Student: The target is the Extradiol ring-cleavage dioxygenase LigAB LigA subunit domain-containing protein from Chloroflexota.
Target sequence: MSVYAIHKLLWLSEEDSEFRARLQSDPEEAMKGFAFTAEEVQALRNGDVHTLHQWGVSNFLMRVMPMHGLFGMTNETYRERIGKESPRLQV
Starting binder, a 67-residue minibinder: GLVLSKEQAEDISIALHILMDVLIYEPENKKKVNAVRKVVRFLKKKGIEDKIIQRVLSIKESILNAL

This is the structural model for those sequences.
Amino acid sequence: MSVYAIHKLLWLSEEDSEFRARLQSDPEEAMKGFAFTAEEVQALRNGDVHTLHQWGVSNFLMRVMPMHGLFGMTNETYRERIGKESPRLQV
Amino acid sequence: GLVLSKEQAEDISIALHILMDVLIYEPENKKKVNAVRKVVRFLKKKGIEDKIIQRVLSIKESILNAL
Repeated sequence: MSVYAIHKLLWLSEEDSEFRARLQSDPEEAMKGFAFTAEEVQALRNGDVHTLHQWGVSNFLMRVMPMHGLFGMTNETYRERIGKESPRLQV
Repeated sequence: GLVLSKEQAEDISIALHILMDVLIYEPENKKKVNAVRKVVRFLKKKGIEDKIIQRVLSIKESILNAL
């Protein structure tokens, strides 16, 4: 499990427009450049931000997922999935 | 100012993005908020590129405006 690799993918999706475009168009190919476990790939593929949050992935960085439609995310699906233990998670 | 390798600049930028979690999602945790603010002030004093800090702040504003 490499939470840093997940952080790097999310950070790169914001900072590198060419990588972001590849992640948007062919997410499976884009993820192959990282040493993700099957569980990590599944969580990203499904936009499972609740599981990512439980693993300790930064919520600030995860917010880029709906901002750019990564893995099919929208603001609505993000708010539905991230959890309601704190109202600030809904931001 | 401080001269960073590309890899060091990337790691610092990633770390600052992660630390924004404190300012946005735990603003009531004054100990953590103060620690993050001290880190940002230290990096500014050492001449870290304003570009790195400004990009993080720009993303923070976008998140706050999405409410």

Tutor: Everything we discuss, structures and outcomes alike, is computed; no assay has measured any of this binding.

Student: True or false: with H17Y, in helix 1, the binder no longer binds the target as well as the starting design.

Tutor: False; it is predicted to bind better, and H17Y is carried forward. His17 rests against the target's Trp11, Phe60 and Leu61. Tyr17 keeps all three, reaches the target's Glu14 and Glu15 as well, and hydrogen-bonds to Glu15. The likely reason is that tyrosine offers a larger aromatic side chain that still has a polar group.

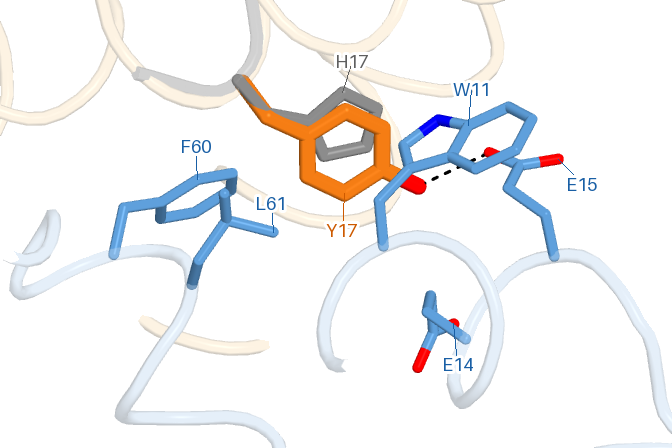
H17Y in close-up, with the old side chain gray, the new one orange, and the target's Trp11, Glu14, Glu15, Phe60 and Leu61 blue. The close-ups each come from a single predicted structure, whose polar contacts are dashed; the description keeps to bonds found in a majority of the models.

Student: Next, R41N in helix 2 and V56R in helix 3 go in together. What is the net effect on binding?

Tutor: A net gain, by prediction, so both mutations join the incumbent. The contacts don't explain it. Residue 41 has no steady contact with the target before or after, and residue 56 only grazes the target's Phe60 either way. A few contacts elsewhere in helix 3 and at the binder's end even disappear. Since the two arrive together, neither can be given the credit.

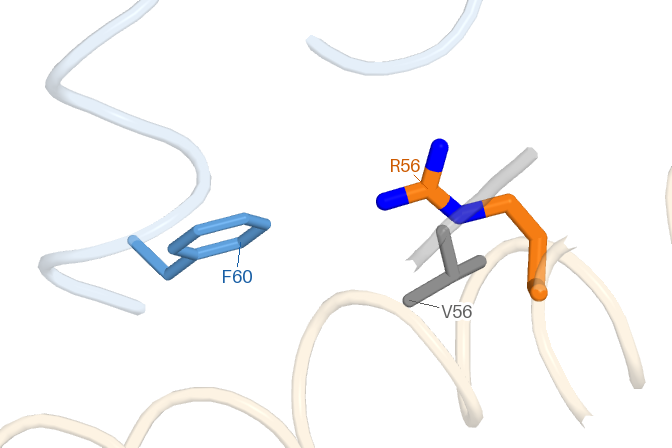
V56R in close-up, with the target's Phe60.

Student: Could you give me your verdict on M20Y, in helix 1: a help, a hindrance, or neither?

Tutor: A hindrance, and a large one in the predictions; the incumbent keeps Met20. That methionine lies against the target's Phe60, and Tyr20 makes no steady contact with the target at all. Tyrosine is bulkier and more rigid, so it probably fits poorly where the flexible methionine does well.

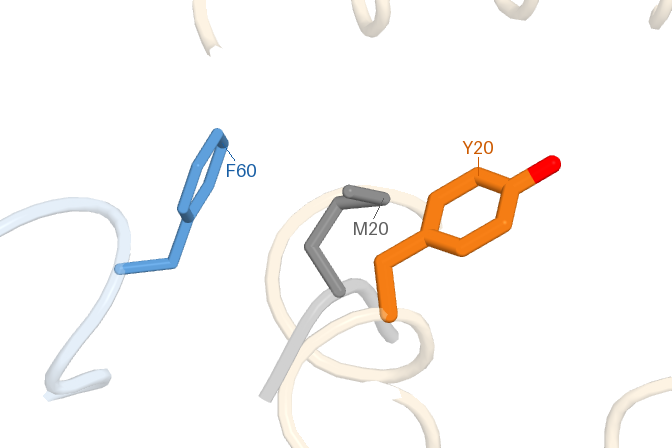
M20Y in close-up, with the target's Phe60.

Student: Where does the Y25H variant, changed near the end of helix 1, land relative to the incumbent?

Tutor: Far below it, as modelled, so Tyr25 stays. Tyr25 packs against the target's Asn59 and Leu89, and its backbone hydrogen-bonds to the target's Arg88. His25 keeps only Asn59, and the neighbouring salt bridge from the binder's Glu28 to Arg88 goes too. Histidine's smaller, more polar ring is probably a weaker partner for a greasy residue like Leu89.

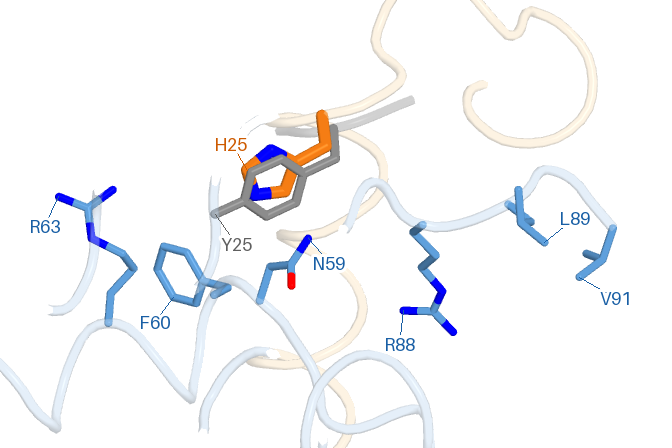
Y25H in close-up, with the target's Asn59, Phe60, Arg63, Arg88, Leu89 and Val91.

Student: True or false: with I18N in helix 1 and R56Q in helix 3, the binder no longer binds as well as the incumbent.

Tutor: True; the predicted loss is large, and neither mutation is kept. Ile18 packs on the target's His7 and Ser58, while Arg56 has only a marginal touch on Phe60. The model gives no trustworthy placement for the double variant, so its new contacts can't be read. Swapping a greasy side chain for a polar one at 18 may be the costlier change, but the pair isn't separated.

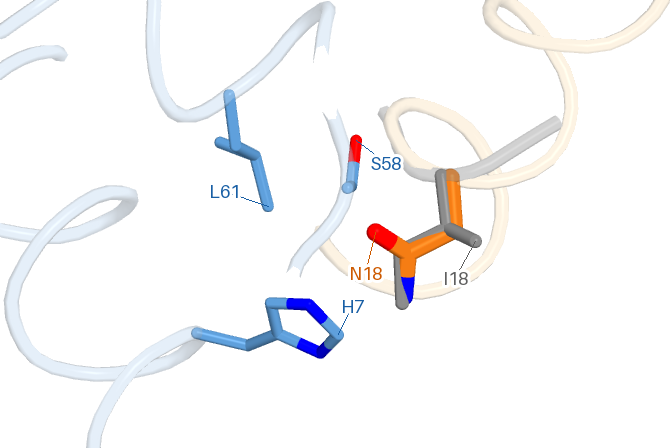
I18N in close-up, laid onto the earlier design's pose, with the target's His7, Ser58 and Leu61.

Student: What is the net effect of altering the incumbent with Y17D in helix 1 and I59E in helix 3?

Tutor: A net loss, again predicted to be large, so the incumbent is unchanged. Tyr17 is the residue gained in the first round, touching the target's Trp11, Glu14, Glu15, Phe60 and Leu61. Ile59 has no steady contact in the incumbent. No reliable pose emerges for the variant. Asp17 would put a negative charge near two target glutamates, which plausibly hurts, though I59E may contribute.

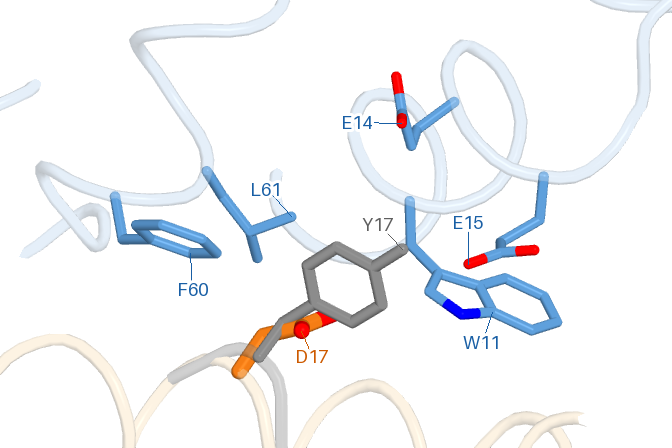
Y17D in close-up, laid onto the earlier design's pose, with the target's Trp11, Glu14, Glu15, Phe60 and Leu61.

Student: And P27A, in the loop just after helix 1: a help, a hindrance, or neither?

Tutor: A hindrance, and a severe one by prediction; Pro27 remains. Its contacts don't account for that, as it only brushes the target's Arg88, and the variant has no dependable pose to compare. Proline restricts the backbone more than alanine does, so the loop's shape may be what matters here.

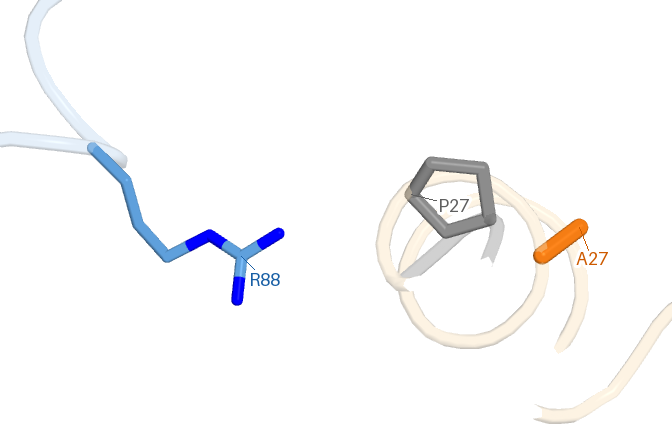
P27A in close-up, laid onto the earlier design's pose, with the target's Arg88.

Student: Back to position 17. Where does Y17R land relative to the incumbent?

Tutor: Well below it in the predictions, so Tyr17 stays. Arg17 does form salt bridges with the target's Glu14 and Glu15, and it still packs on Phe60 and Leu61. What it gives up is Trp11. That suggests opposite charge alone doesn't make up for losing the aromatic ring.

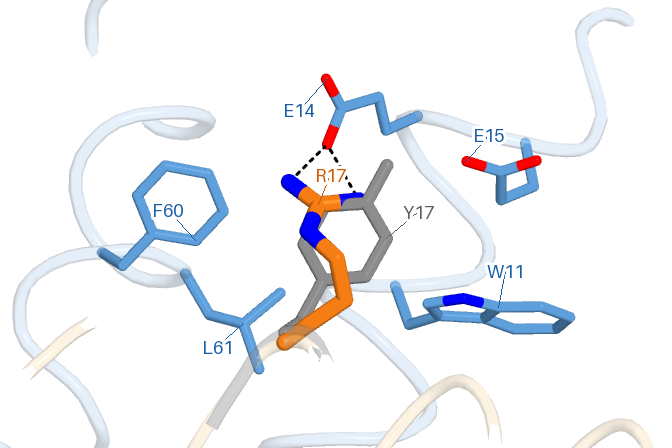
Y17R in close-up, with the target's Trp11, Glu14, Glu15, Phe60 and Leu61.

Student: True or false: with V39I in helix 2 and R56K in helix 3, the binder no longer binds the target as well as the incumbent.

Tutor: False; it is predicted to bind about equally well. With no gain to show, neither mutation is adopted. Residue 39 has no steady contact with the target as valine or isoleucine. Lys56 picks up a salt bridge with the target's Glu15, but the hydrogen bond from Tyr25's backbone to Arg88 is lost. Those changes may offset each other.

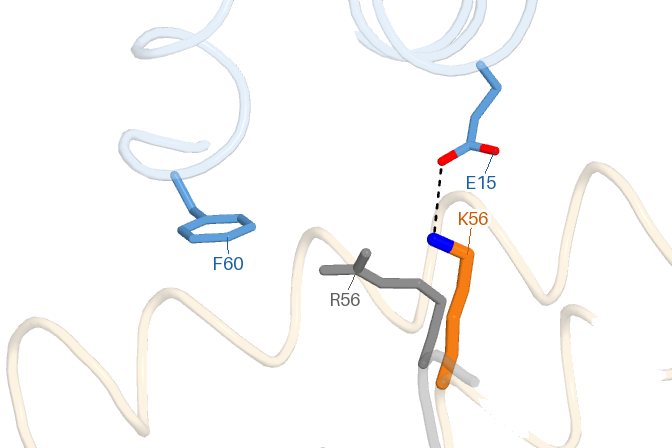
R56K in close-up, with the target's Glu15 and Phe60.

Student: What is the net effect of D21E in helix 1 together with E28D in the following loop? Both keep their negative charge.

Tutor: A large net loss, as computed, and both originals stay. Asp21 hydrogen-bonds to the target's Ser58 and to the backbone of Asn59 and Phe60; Glu21 keeps those bonds. Asp28, however, loses Glu28's salt bridge with the target's Arg88, perhaps because its side chain is shorter. The whole binder also shifts, and Tyr17 loses its contacts with Glu14 and Glu15, so the blame can't be pinned on one mutation.

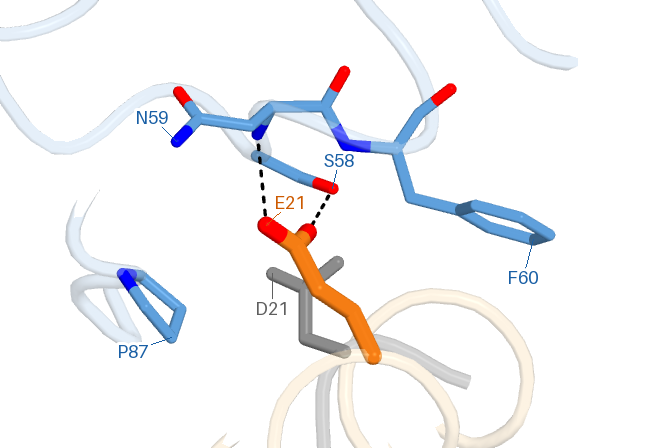
D21E in close-up, with the target's Ser58, Asn59, Phe60 and Pro87.

Student: Could you give me a verdict on Y25E: help, hindrance, or neither?

Tutor: A hindrance, with a large predicted drop; Tyr25 holds its place. The model finds no convincing pose, so only the old contacts can be read: packing on the target's Asn59 and Leu89, plus the backbone bond to Arg88. Glutamate has no aromatic ring, and its charge is probably a poor match for Leu89, even with Arg88 nearby.

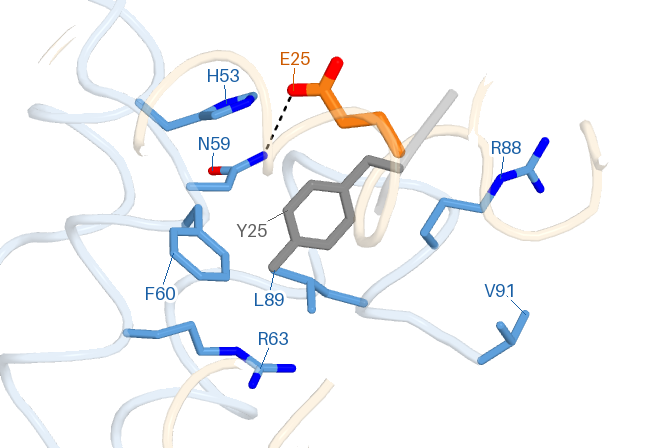
Y25E in close-up, with the target's His53, Asn59, Phe60, Arg63, Arg88, Leu89 and Val91.

Student: Then try the opposite charge at 25. Where does the variant with Y25R and E28Q land?

Tutor: Far below the incumbent, by prediction, and it is set aside. Once more no clear pose comes out. Arg25 would replace the aromatic ring with a positive charge close to the target's Arg88, while Gln28 lacks the charge that Glu28 uses to pair with that same arginine. Either could plausibly hurt, and this round doesn't separate them.

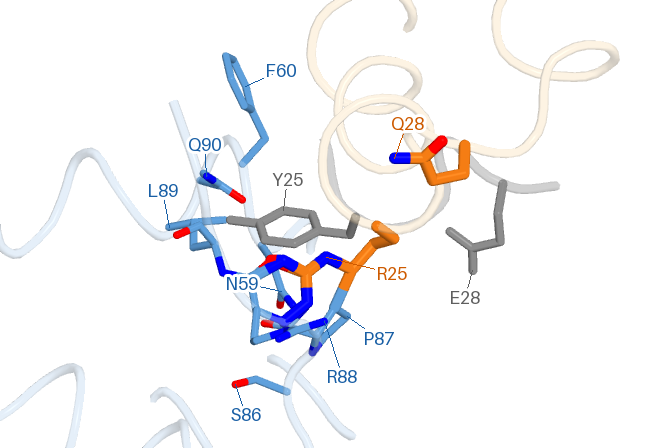
Y25R and E28Q in close-up, with the target's Asn59, Phe60, Ser86, Pro87, Arg88, Leu89 and Gln90.

Student: True or false: with E10D, early in helix 1, the binder no longer binds as well as the incumbent.

Tutor: True; it is predicted to bind less well, a plain loss but not among the largest. Glu10 forms a salt bridge with the target's Lys8 and packs on Trp11. Asp10 keeps the Trp11 contact and loses the salt bridge. Aspartate carries the same charge on a shorter side chain, which probably falls short of Lys8. Glu10 stays.

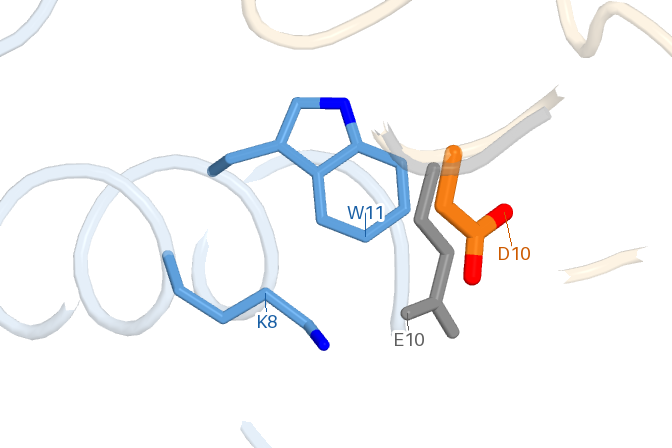
E10D in close-up, with the target's Lys8 and Trp11.

Student: What is the net effect of Y17F in helix 1 combined with E26L in the loop?

Tutor: A net loss, and a large one in the predictions; the incumbent stands. Phe17 still packs on the target's Trp11 and Leu61, but the contacts with Glu14, Glu15 and Phe60 go, including the hydrogen bond to Glu15. Phenylalanine lacks tyrosine's hydroxyl, which may be part of the cost. Yet the binder also shifts, Glu28 loses its salt bridge with Arg88, and E26L could share the blame.

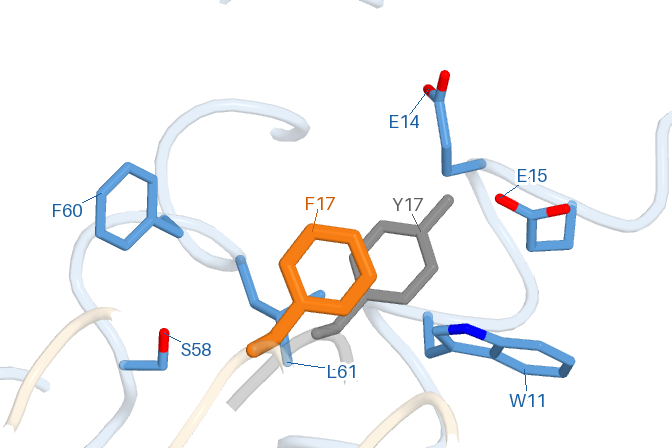
Y17F in close-up, with the target's Trp11, Glu14, Glu15, Ser58, Phe60 and Leu61.

Student: Your verdict on K60M, in helix 3?

Tutor: A help, by prediction, and K60M joins the incumbent. Residue 60 has no steady contact with the target as either lysine or methionine. The one gain is nearby, where the binder's Arg56 now packs on the target's Phe60. That is a thin basis for an explanation, so the cause stays open.

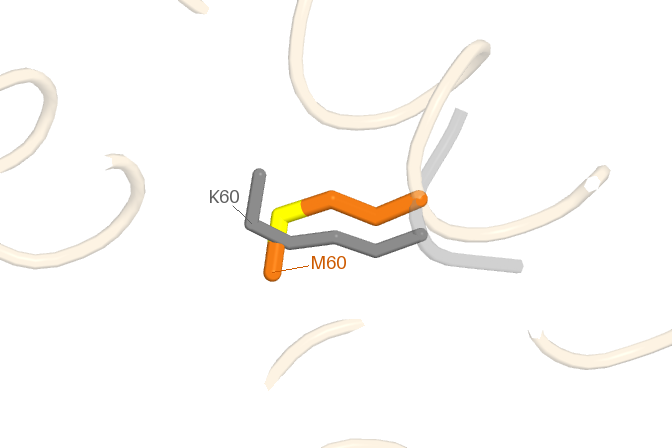
K60M in close-up, with no target residue close enough to be drawn.

Student: Where does D21W, in helix 1, land relative to this new incumbent?

Tutor: Far below it, as modelled, so Asp21 is kept. Asp21 hydrogen-bonds to the target's Ser58 and to the backbone of Asn59 and Phe60. No reliable pose is found for Trp21. Tryptophan is much larger and has no acid group, so it probably can't replace those bonds.

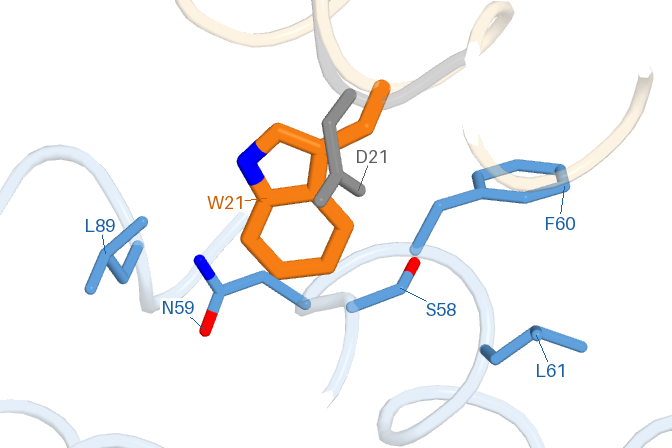
D21W in close-up, laid onto the earlier design's pose, with the target's Ser58, Asn59, Phe60, Leu61 and Leu89.

Student: So which design is the overall best, and what does it carry?

Tutor: It is the incumbent after K60M, with H17Y, R41N, V56R and K60M, and it is predicted to bind far better than the starting design.
Final binder sequence: GLVLSKEQAEDISIALYILMDVLIYEPENKKKVNAVRKVVNFLKKKGIEDKIIQRRLSIMESILNAL

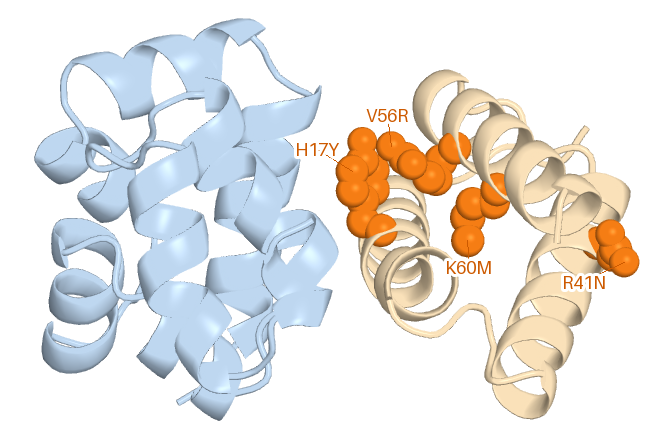
The whole final complex, with the target pale blue, the binder pale orange, and the side chains that differ from the start as orange spheres.

Student: What does this target want from a binder, then?

Tutor: The predictions favor a first helix that carries most of the interface. At 17 they favor tyrosine, which is aromatic for the target's Trp11 and polar for Glu15; histidine ranks lower, arginine fails despite its salt bridges, and aspartate and phenylalanine fail in company with other mutations. At 25 they favor tyrosine again, beside Asn59, Arg88 and Leu89, with histidine and glutamate both poor.

At 20, a flexible, greasy methionine suits Phe60 better than tyrosine. At 10, glutamate has the length to pair with Lys8. At 21, aspartate serves Ser58 and the nearby backbone; tryptophan is a poor swap, while glutamate is tested only alongside E28D.

Keeping Pro27 is favored too, though its contacts don't say why. Ile18 and Glu28 look worth keeping, on weaker evidence, because their changes always come paired. In helix 3, position 56 seems tolerant of arginine or lysine, and methionine at 60 helps for reasons the contacts leave unclear.

What to avoid, as far as these predictions go, is trading the aromatic rings at 17 and 25 for charge, or shortening an acid that reaches for a salt bridge.